# Antibody edits at the surface of Cas2

The target is the CRISPR-associated endoribonuclease Cas2 from Paenibacillaceae.

Target sequence: MPGRRYYLVCYDIMEPRRWRQCYKLLHGYGERIQYSIFKCRLTEKQLAELRWKLVKVLNRDEDRLLITPIHPDDLSRIFLLNMPDITEDSQDSFVLV

Starting antibody Fv, numbered sequentially along each chain: VH: QVQLVQSGAEVKKPGSSVKVSCKASGGTSSSRAFSWVRQAPGQGLEWMGWISLSEGKANYAQKFQGRVIITADESSNTAYMELNSLKSEDTAVYYCAKRDLSPPFPPFGGSGRGFAIWGQGTMVTVSS VL: DIVLTQTPLSLPVSLGDQASISCRSSQSLLYEGGPLFLHWYLQKPGQSPKLLIYKASNRESGVPDRFSGSGSGTDFTLKISRVEAEDLGVYFCSQRGDDSRYTFGAGTKLELK

Structure prediction before any mutation:
Amino acid sequence: MPGRRYYLVCYDIMEPRRWRQCYKLLHGYGERIQYSIFKCRLTEKQLAELRWKLVKVLNRDEDRLLITPIHPDDLSRIFLLNMPDITEDSQDSFVLV
Amino acid sequence: QVQLVQSGAEVKKPGSSVKVSCKASGGTSSSRAFSWVRQAPGQGLEWMGWISLSEGKANYAQKFQGRVIITADESSNTAYMELNSLKSEDTAVYYCAKRDLSPPFPPFGGSGRGFAIWGQGTMVTVSS
Amino acid sequence: DIVLTQTPLSLPVSLGDQASISCRSSQSLLYEGGPLFLHWYLQKPGQSPKLLIYKASNRESGVPDRFSGSGSGTDFTLKISRVEAEDLGVYFCSQRGDDSRYTFGAGTKLELK
């Protein structure tokens, strides 16, 4: 899709209400691949919206947030061991429940 | 490593107030929030409240609402706890405490640590 | 406020014994996919409390592997596989709630028989 990139969103939230708020927000933008890591595929606009919403919820004195893009040229260089494939669009997958 | 240094012991009369200081020194690897915890002789730990340094807004335990004022001076990295209308049962050691923000950070390990950094404690004695 | 109830309040042991300390929360600390904001501290006589276990099961740096934490929901346990003299003191659990408030259990004194 034009204008979309993969991002890893890593967080460390110290309070249960803020943790649930961040978790709910991130599920609207991507999928969790580890306890505190989301994989998101976003346009620049969606990234700006997500970042703004996260910063509104977090406490800057005790919470931590890291958002890093993955450049398209580096997708084939990602090393995974017992991890979900972070280069794959979750919309192409199905879950048996 | 962040260290918390508290003001010295105090002896107070009933009905007066006490203000204890807690200065953080060291790197930037600790939370910028301070908690206050007290312990009466032979008793357990009681959390009193906390302050977010950048917001300058305190949260208080229900038991201490209306009697405790927690403030901070961001420029000196110092928190203060003032307890008013002192009674003999307020005789206790008063601790400040902080969360440690040093590694590990996700994905590299745990998050949301408890109080890893404690001050030395300040004895406050309330007697006639 | 969430109440933490510790049992026993006093735990007499011999050195080398296993020890088990319980912390029960008045409300579940469990939520989907989230960490457990329950922590354990040891306070030795004349000292400030020391963090042992954070988020129910994670040992703080420098804490011996004979200490382990477990539990979820309302029921949490701290275990010591072989008690040593340096382990004597009072153990506290704590939690942090949705209102950013912390509470502590009343403590469990681990002492020699």
């Amino acid at each position: 899709m034009p204008g979309r990139r993969y991002y890893l969103v890593c967080y460390d939230i110290m309070e249960p209400r803020r943790w649930r708020q961040c978790y709910k927000l991130l599920h609207g933008y991507g999928e969790r691949i580890q306890y505190s890591i989301f994989k998101c595929r976003l346009t620049e606009k969606q990234l700006a919206e997500l970042r703004w919403k996260l910063v509104k919820v977090l406490n800057r004195d005790e919470d931590r947030l890291l958002i890093t893009p993955i450049h398209p040229d580096d997708l084939s260089r990602i090393f995974l061991l017992n991890m979900p494939d972070i280069t794959e669009d979750s919309q192409d997958s199905f879950v048996l429940v | 490593q962040v260290q918390l240094v508290q003001s010295g012991a105090e002896v107070k009369k009933p009905g007066s107030s006490v203000k204890v200081s807690c200065k953080a020194s060291g790197g930037t690897s600790s939370s910028r929030a301070f908690s206050w915890v007290r312990q009466a002789p032979g008793q357990g730990l009681e959390w009193m409240g906390w302050i977010s340094l950048s917001e300058g807004k305190a949260n208080y335990a229900q038991k201490f609402q209306g009697r405790v004022i927690i403030t901070a001076d961001e420029s000196s990295n110092t928190a203060y706890m003032e307890l008013n209308s002192l009674k003999s049962e307020d005789t206790a050691v008063y601790y400040c405490a902080k969360r440690d923000l040093s590694p590990p950070f996700p994905p590299f390990g745990g998050s949301g640590r408890g109080f890893a950094i404690w001050g030395q404690g300040t004895m406050v004695t309330v007697s006639s | 406020d969430i109440v933490l109830t510790q049992t026993p309040l006093s735990l007499p042991v011999s050195l080398g014994d296993q020890a088990s300390i319980s912390c029960r929360s008045s409300q579940s600390l469990l939520y989907e996919g989230g960490p457990l904001f329950l922590h354990w501290y040891l306070q030795k006589p004349g000292q400030s409390p020391k963090l042992l276990i954070y988020k129910a099961s994670n040992r703080e740096s420098g804490v011996p592997d004979r200490f382990s934490g477990s539990g979820s929901g309302t029921d949490f346990t701290l275990k010591i596989s072989r008690v040593e003299a340096e382990d004597l003191g009072v153990y506290f659990c704590s939690q942090r709630g949705d209102d950013s408030r912390y509470t502590f259990g009343a403590g469990t004194k681990l002492e020699l028989k």

All structures and binding outcomes here are computed predictions, not laboratory measurements.

## The CDR3 loops and light-chain CDR1

Trial 1 combines heavy-chain L101G and P106V with light-chain D98Y. L101 hydrogen-bonds through its backbone to target R64, P106 rests on target D12 and S36, and D98 lies against target R17 and forms a salt bridge with R20. Predicted affinity falls sharply, and the complex cannot be placed reliably. Losing a charge pair while loosening heavy-chain CDR3 could be responsible.

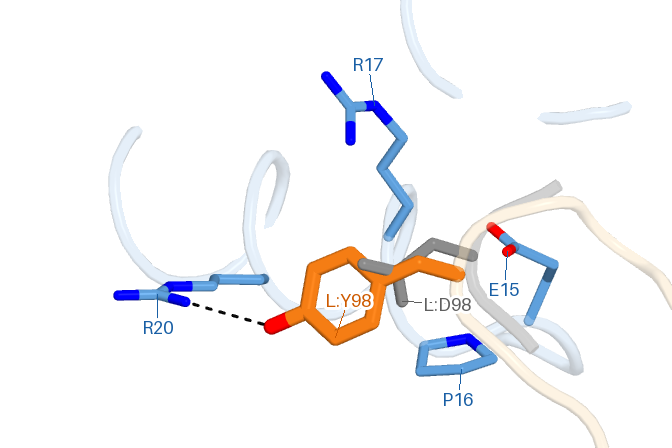
Light-chain D98Y, with the old side chain in gray, the new one in orange, and target E15, P16, R17 and R20 in blue. In every panel, a dashed line is a polar contact in that particular model; only those that persist from model to model count as bonds in the text.

Trial 2 makes heavy-chain R99K and light-chain Y31F. R99 contacts target M14, while Y31 lies against target W19 and R20. Predicted affinity rises, and this design becomes the running best. K99 keeps M14 and adds a salt bridge to target E62, and F31 also reaches target P16. The backbone of light-chain G33 gains a hydrogen bond to target W19. A better-placed charge and a less polar ring may each contribute.

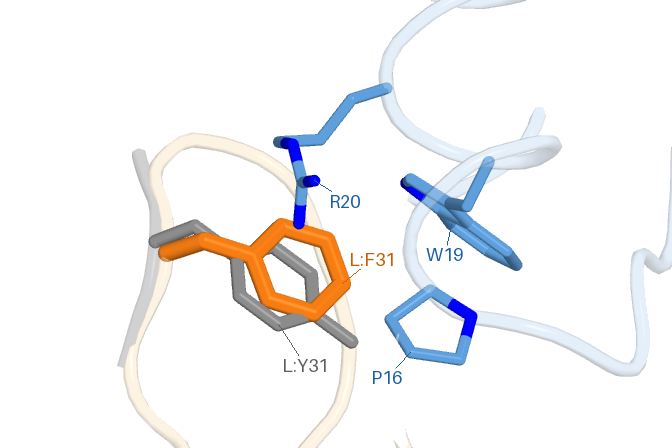
Light-chain Y31F beside target P16, W19 and R20.

## Around target D61 and M14

Trial 3 pairs heavy-chain S54R with light-chain F37P. S54 hydrogen-bonds to target D61 through both backbone and side chain, and F37 covers the target stretch from I13 to P16. Predicted affinity is much lower, with no dependable binding arrangement. Arginine may be too long to replace serine's close bond, and proline removes a broad ring while constraining the backbone.

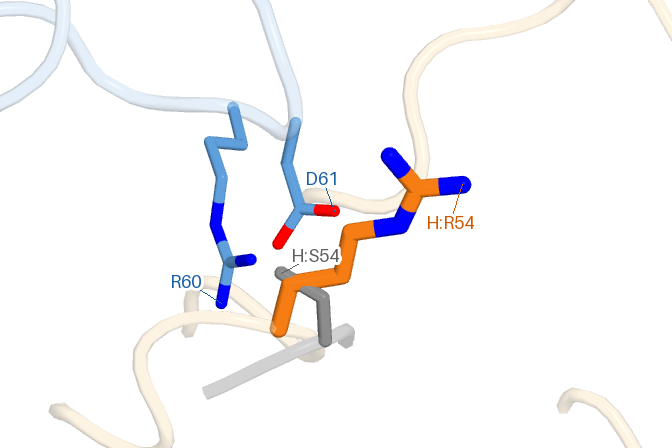
Heavy-chain S54R near target R60 and D61.

Trial 4 brings heavy-chain S31N and K99R together with light-chain G97T. S31 bonds to the backbone of target D61 and touches E62, K99 contacts target M14 and E62, and G97 grazes target E15 and P16. Predicted affinity falls. R99 retains the salt bridge and T97 adds little, but N31 only brushes D61, and heavy-chain R32 loses its backbone bond to that residue. A looser hold on D61 is a plausible cause.

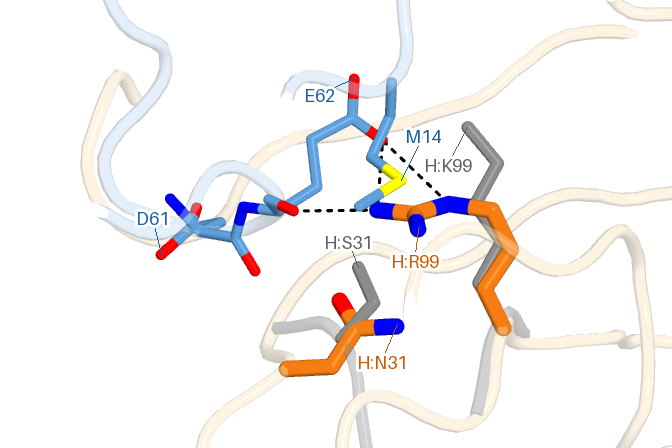
Heavy-chain K99R and S31N with target M14, D61 and E62.

Trial 5 makes heavy-chain L53V and R113I and light-chain F37Y. L53 has a backbone bond to target D61, R113 scarcely reaches target M14, and F37 spans target I13 to P16. Predicted affinity is higher, so all three edits pass into the running best. V53 keeps the backbone bond, I113 settles against M14, and Y37 hydrogen-bonds to the backbone of I13 and E15. Heavy-chain F105 also gains contact with target C10 and L66. Nonpolar cover for methionine and a hydroxyl for exposed backbone both look helpful, though their effects cannot be separated.

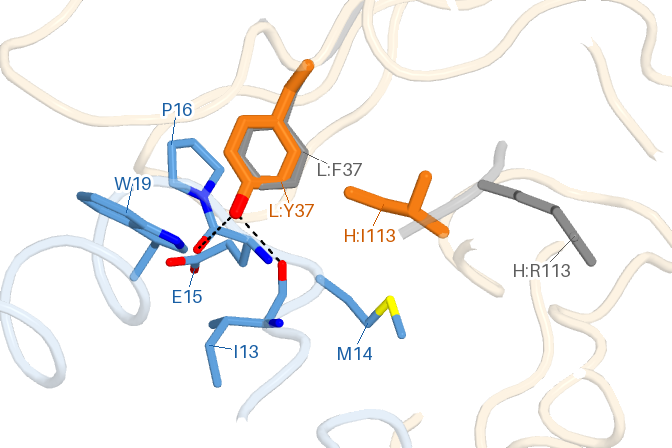
Light-chain F37Y and heavy-chain R113I with target I13, M14, E15, P16 and W19.

## The strands at target D12 and R64, and their surroundings

Trial 6 introduces heavy-chain F108L and I113L and light-chain F31W. F108 grazes target L66, I113 sits on target M14, and F31 meets target P16, W19 and R20. Predicted affinity falls. L113 keeps M14 and L108 remains peripheral, but W31 gives up P16. Target D12 loses its contacts with heavy-chain P106 and S111 and its salt bridge with light-chain K55. New backbone bonds to target D12 and S36 apparently do not compensate.

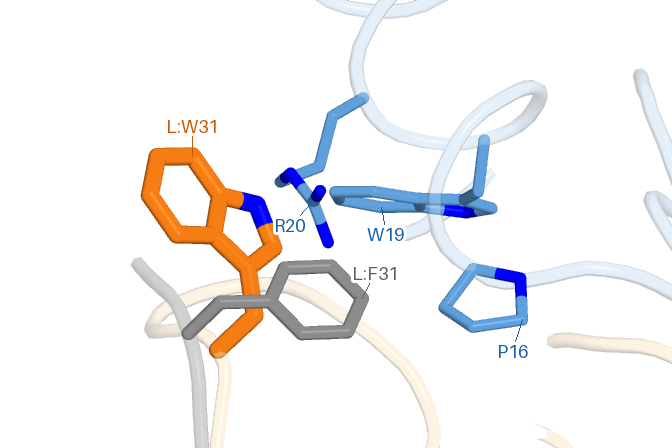
Light-chain F31W beside target P16, W19 and R20.

Trial 7 places aromatic residues through heavy-chain A33Y and P104W and light-chain D99Y. The old residues make only glancing contact: A33 with target D61 and E62, P104 with target R64, and D99 with target E15. Predicted affinity falls steeply. Y33 reaches E62, Y99 reaches target R17, and W104 spreads over target C10, Y11, D12, R64 and L66. Meanwhile heavy-chain F105 loses C10 and L66, suggesting that the tryptophan displaces a ring already serving this patch.

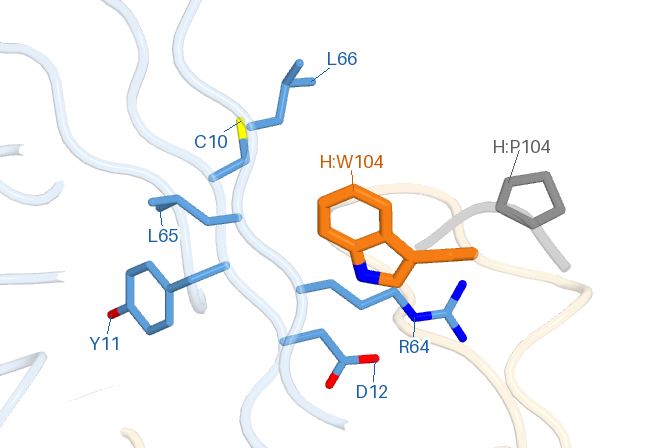
Heavy-chain P104W with target C10, Y11, D12, R64, L65 and L66.

Trial 8 combines heavy-chain S52Y and P104R with light-chain F31L. S52 hydrogen-bonds to target N59 and D61, P104 skims target R64, and F31 lies on target P16, W19 and R20. Predicted affinity is far lower. L31 preserves those contacts, but R104 finds no stable partner. Y52 trades serine's bonds for one to target E62, which loses contact with heavy-chain S31 and W50. The ring may crowd this loop, and replacing proline may unsettle heavy-chain CDR3.

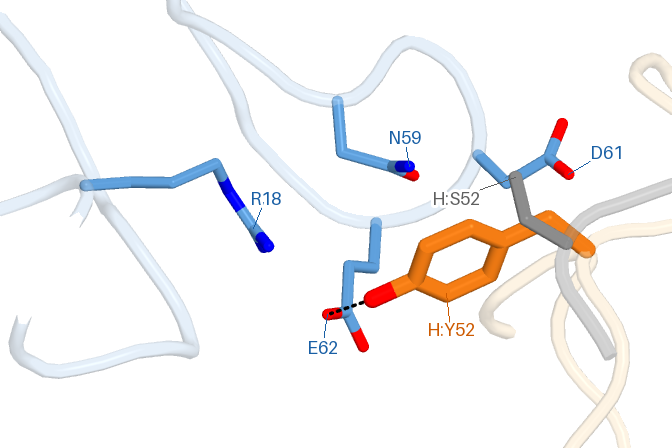
Heavy-chain S52Y among target R18, N59, D61 and E62.

## Between target M14 and E62

Trial 9 makes light-chain F31Y, Y37F and R96N. F31 touches target P16, W19 and R20, and Y37 bonds to the backbone of target I13 and E15. R96 bonds to the backbone of target M14, leans on E15 and pairs with E62, although it sits near the target's positive R18. Predicted affinity drops by a wide margin. Y31 keeps the same neighbors, F37 lacks the hydroxyl bonds, and N96 retains only the M14 bond. These polar losses probably outweigh any relief from repulsion with R18.

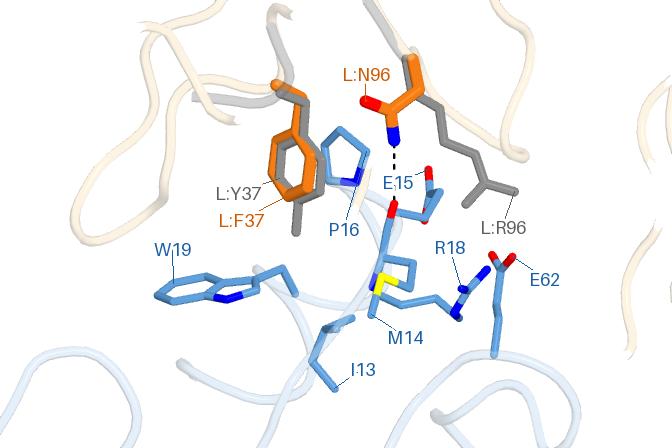
Light-chain Y37F and R96N with target I13 through P16, R18, W19 and E62.

Trial 10 tries heavy-chain P106S and I113S with light-chain G97M. P106 rests on target D12, I113 on target M14, and G97 lies at the edge of target E15 and P16. Predicted affinity is lower. Both serines make only faint contact, and M97 gains little despite its length. The small polar side chains probably leave too much of the target uncovered.

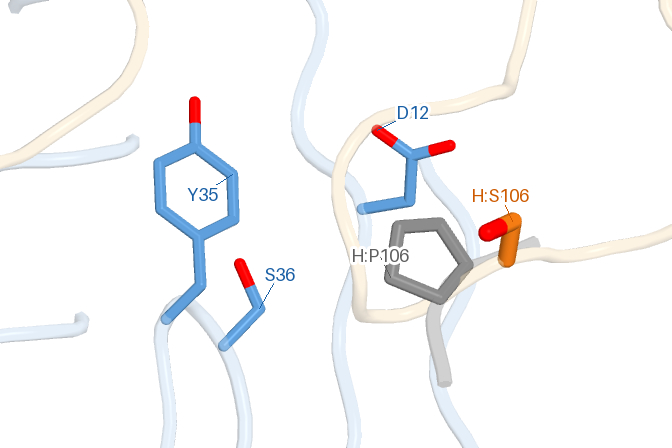
Heavy-chain P106S near target D12, Y35 and S36.

Trial 11 pairs heavy-chain V53L with light-chain R96N. V53 has its backbone bond to target D61, and R96 links target M14, E15 and E62. Predicted affinity falls. L53 keeps the bond, whereas N96 holds only M14, and light-chain Y37 and S100 lose their hydrogen bonds to E15. The arginine may support this surrounding network as well as supplying a salt bridge.

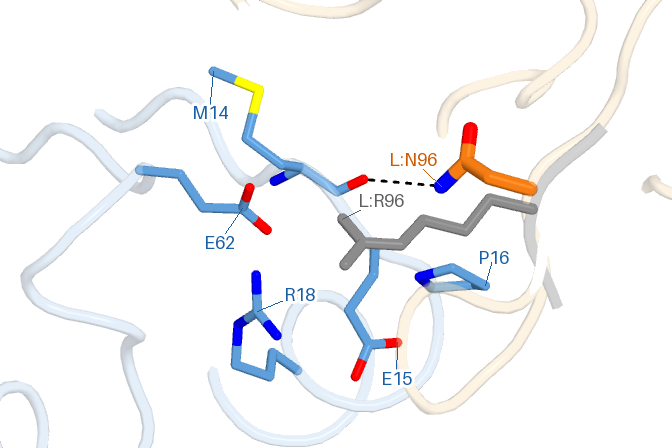
Light-chain R96N with target M14, E15, P16, R18 and E62.

Trial 12 applies heavy-chain T28I and V53L and light-chain R96N to the running best. T28 has no lasting target contact, V53 bonds to target D61, and R96 engages target M14, E15 and E62. This time predicted affinity is much lower. N96 again lacks the salt bridge, and heavy-chain F105 loses target C10 and L66. T28I is the only difference from trial 11, yet I28 also stays clear of the target, so direct contacts do not explain the larger drop.

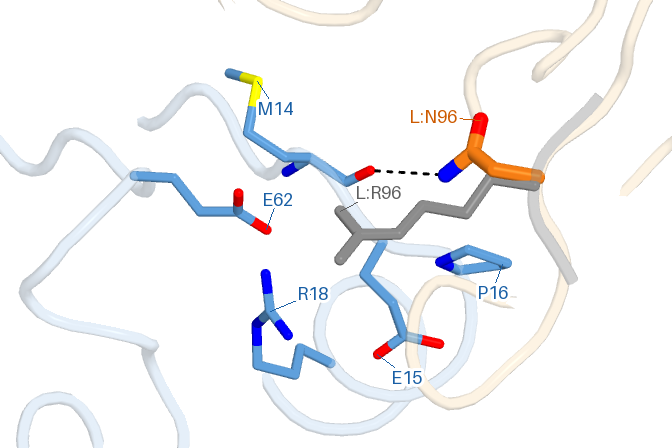
Light-chain R96N alongside target M14, E15, P16, R18 and E62.

## The strand patch and the approach to target W19

Trial 13 makes heavy-chain S52D, F105L and G112S. S52 bonds to target N59 and D61, F105 covers target C10, Y11, D12, R64 and L66, and the backbone of G112 bonds to D12. Predicted affinity falls heavily. D52 keeps N59 but puts negative charge beside D61, L105 reaches only R64 and L66, and S112 disengages. Repulsion, reduced coverage and the lost backbone bond could all contribute.

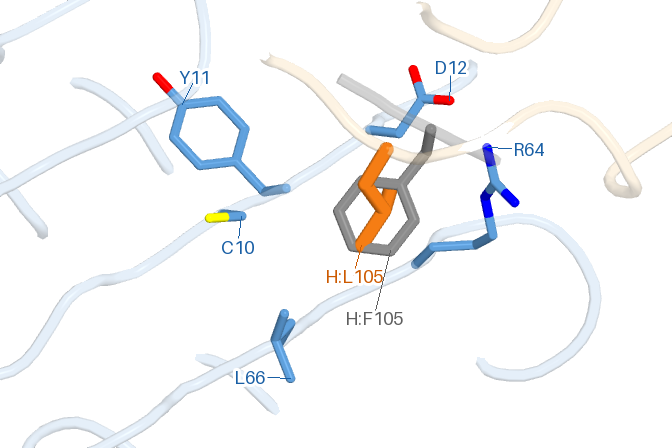
Heavy-chain F105L with target C10, Y11, D12, R64 and L66.

Trial 14 combines light-chain Y37R and S100T. Y37 lies across target M14 to P16 while bonding to the target backbone, and S100 hydrogen-bonds to target E15. Predicted affinity is far lower, and the antibody's position becomes uncertain. Flexible arginine may be a poor substitute for the ring and hydroxyl, and threonine's extra methyl could crowd E15.

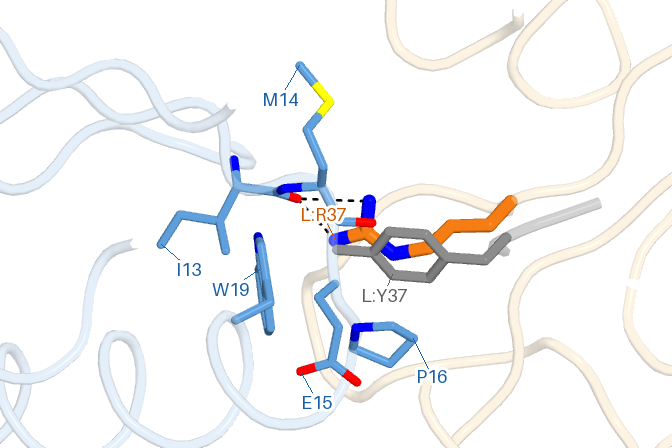
Light-chain Y37R near target I13, M14, E15, P16 and W19.

Trial 15 introduces heavy-chain R32E and I113W and light-chain G34N. R32 holds target D61 by a salt bridge and a backbone bond, I113 touches target M14, and G34 grazes target W19. Predicted affinity falls. W113 extends to target D12 and I13 and N34 meets W19, but E32 almost leaves D61. Reversing the charge beside that aspartate likely costs more than the added contact returns.

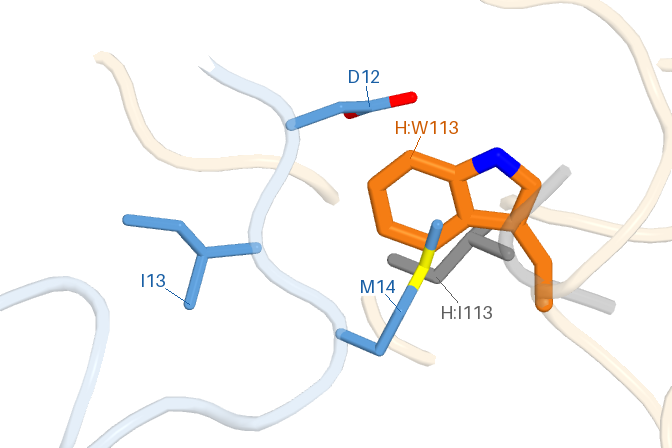
Heavy-chain I113W beside target D12, I13 and M14.

Trial 16 makes heavy-chain F105P and I113P and light-chain P35S. F105 covers the target strands around C10 and R64, I113 sits on target M14, and P35 rests on target W19. Predicted affinity falls sharply. P113 still touches M14, but neither P105 nor S35 keeps a steady contact, and heavy-chain P106, P107 and S111 lose their hold on target C10 or D12. Removing the ring and moving prolines probably reshapes the binding loops.

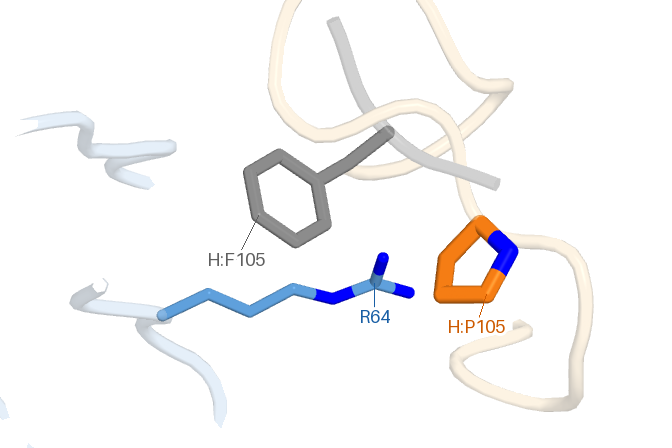
Heavy-chain F105P near target R64, with the old binder laid onto the new pose.

## The interface as a whole

The best design comes from trial 5 and carries heavy-chain L53V, R99K and R113I with light-chain Y31F and F37Y. Its predicted affinity is much higher than the starting antibody's, and its modelled interface has moderate confidence.

Final sequence: VH: QVQLVQSGAEVKKPGSSVKVSCKASGGTSSSRAFSWVRQAPGQGLEWMGWISVSEGKANYAQKFQGRVIITADESSNTAYMELNSLKSEDTAVYYCAKKDLSPPFPPFGGSGIGFAIWGQGTMVTVSS VL: DIVLTQTPLSLPVSLGDQASISCRSSQSLLFEGGPLYLHWYLQKPGQSPKLLIYKASNRESGVPDRFSGSGSGTDFTLKISRVEAEDLGVYFCSQRGDDSRYTFGAGTKLELK

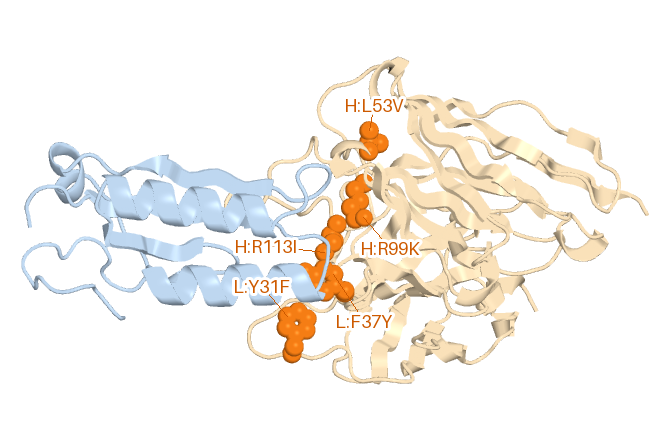
The final complex, with the target in pale blue, the binder in pale orange, and side chains that differ from the start as orange spheres.

Because every trial changes several residues, preferences at single positions remain inferences. Around the target's acidic loop, the predictions favor positive charge and small hydrogen-bonding groups: heavy-chain R32, S52 and S54 for D61, and heavy-chain K99 and light-chain R96 for E62. Target D12 is held by heavy-chain S111 and G112 and light-chain K55. Near target E15 and R20, light-chain S100 supplies a hydroxyl and D98 a negative charge, respectively.

Elsewhere the predictions favor closely fitted nonpolar surfaces: heavy-chain F105, flanked by prolines, over the target strands, heavy-chain I113 against target M14, and light-chain F31 and P35 at target W19. Light-chain Y37 provides both a ring for the target's M14 to P16 stretch and a hydroxyl for the nearby backbone.

They disfavor acidic or bulky replacements for the serines beside target D61, loss of the charge partners, removal of the rings at heavy-chain 105 or light-chain 37, and extra bulk that displaces existing contacts.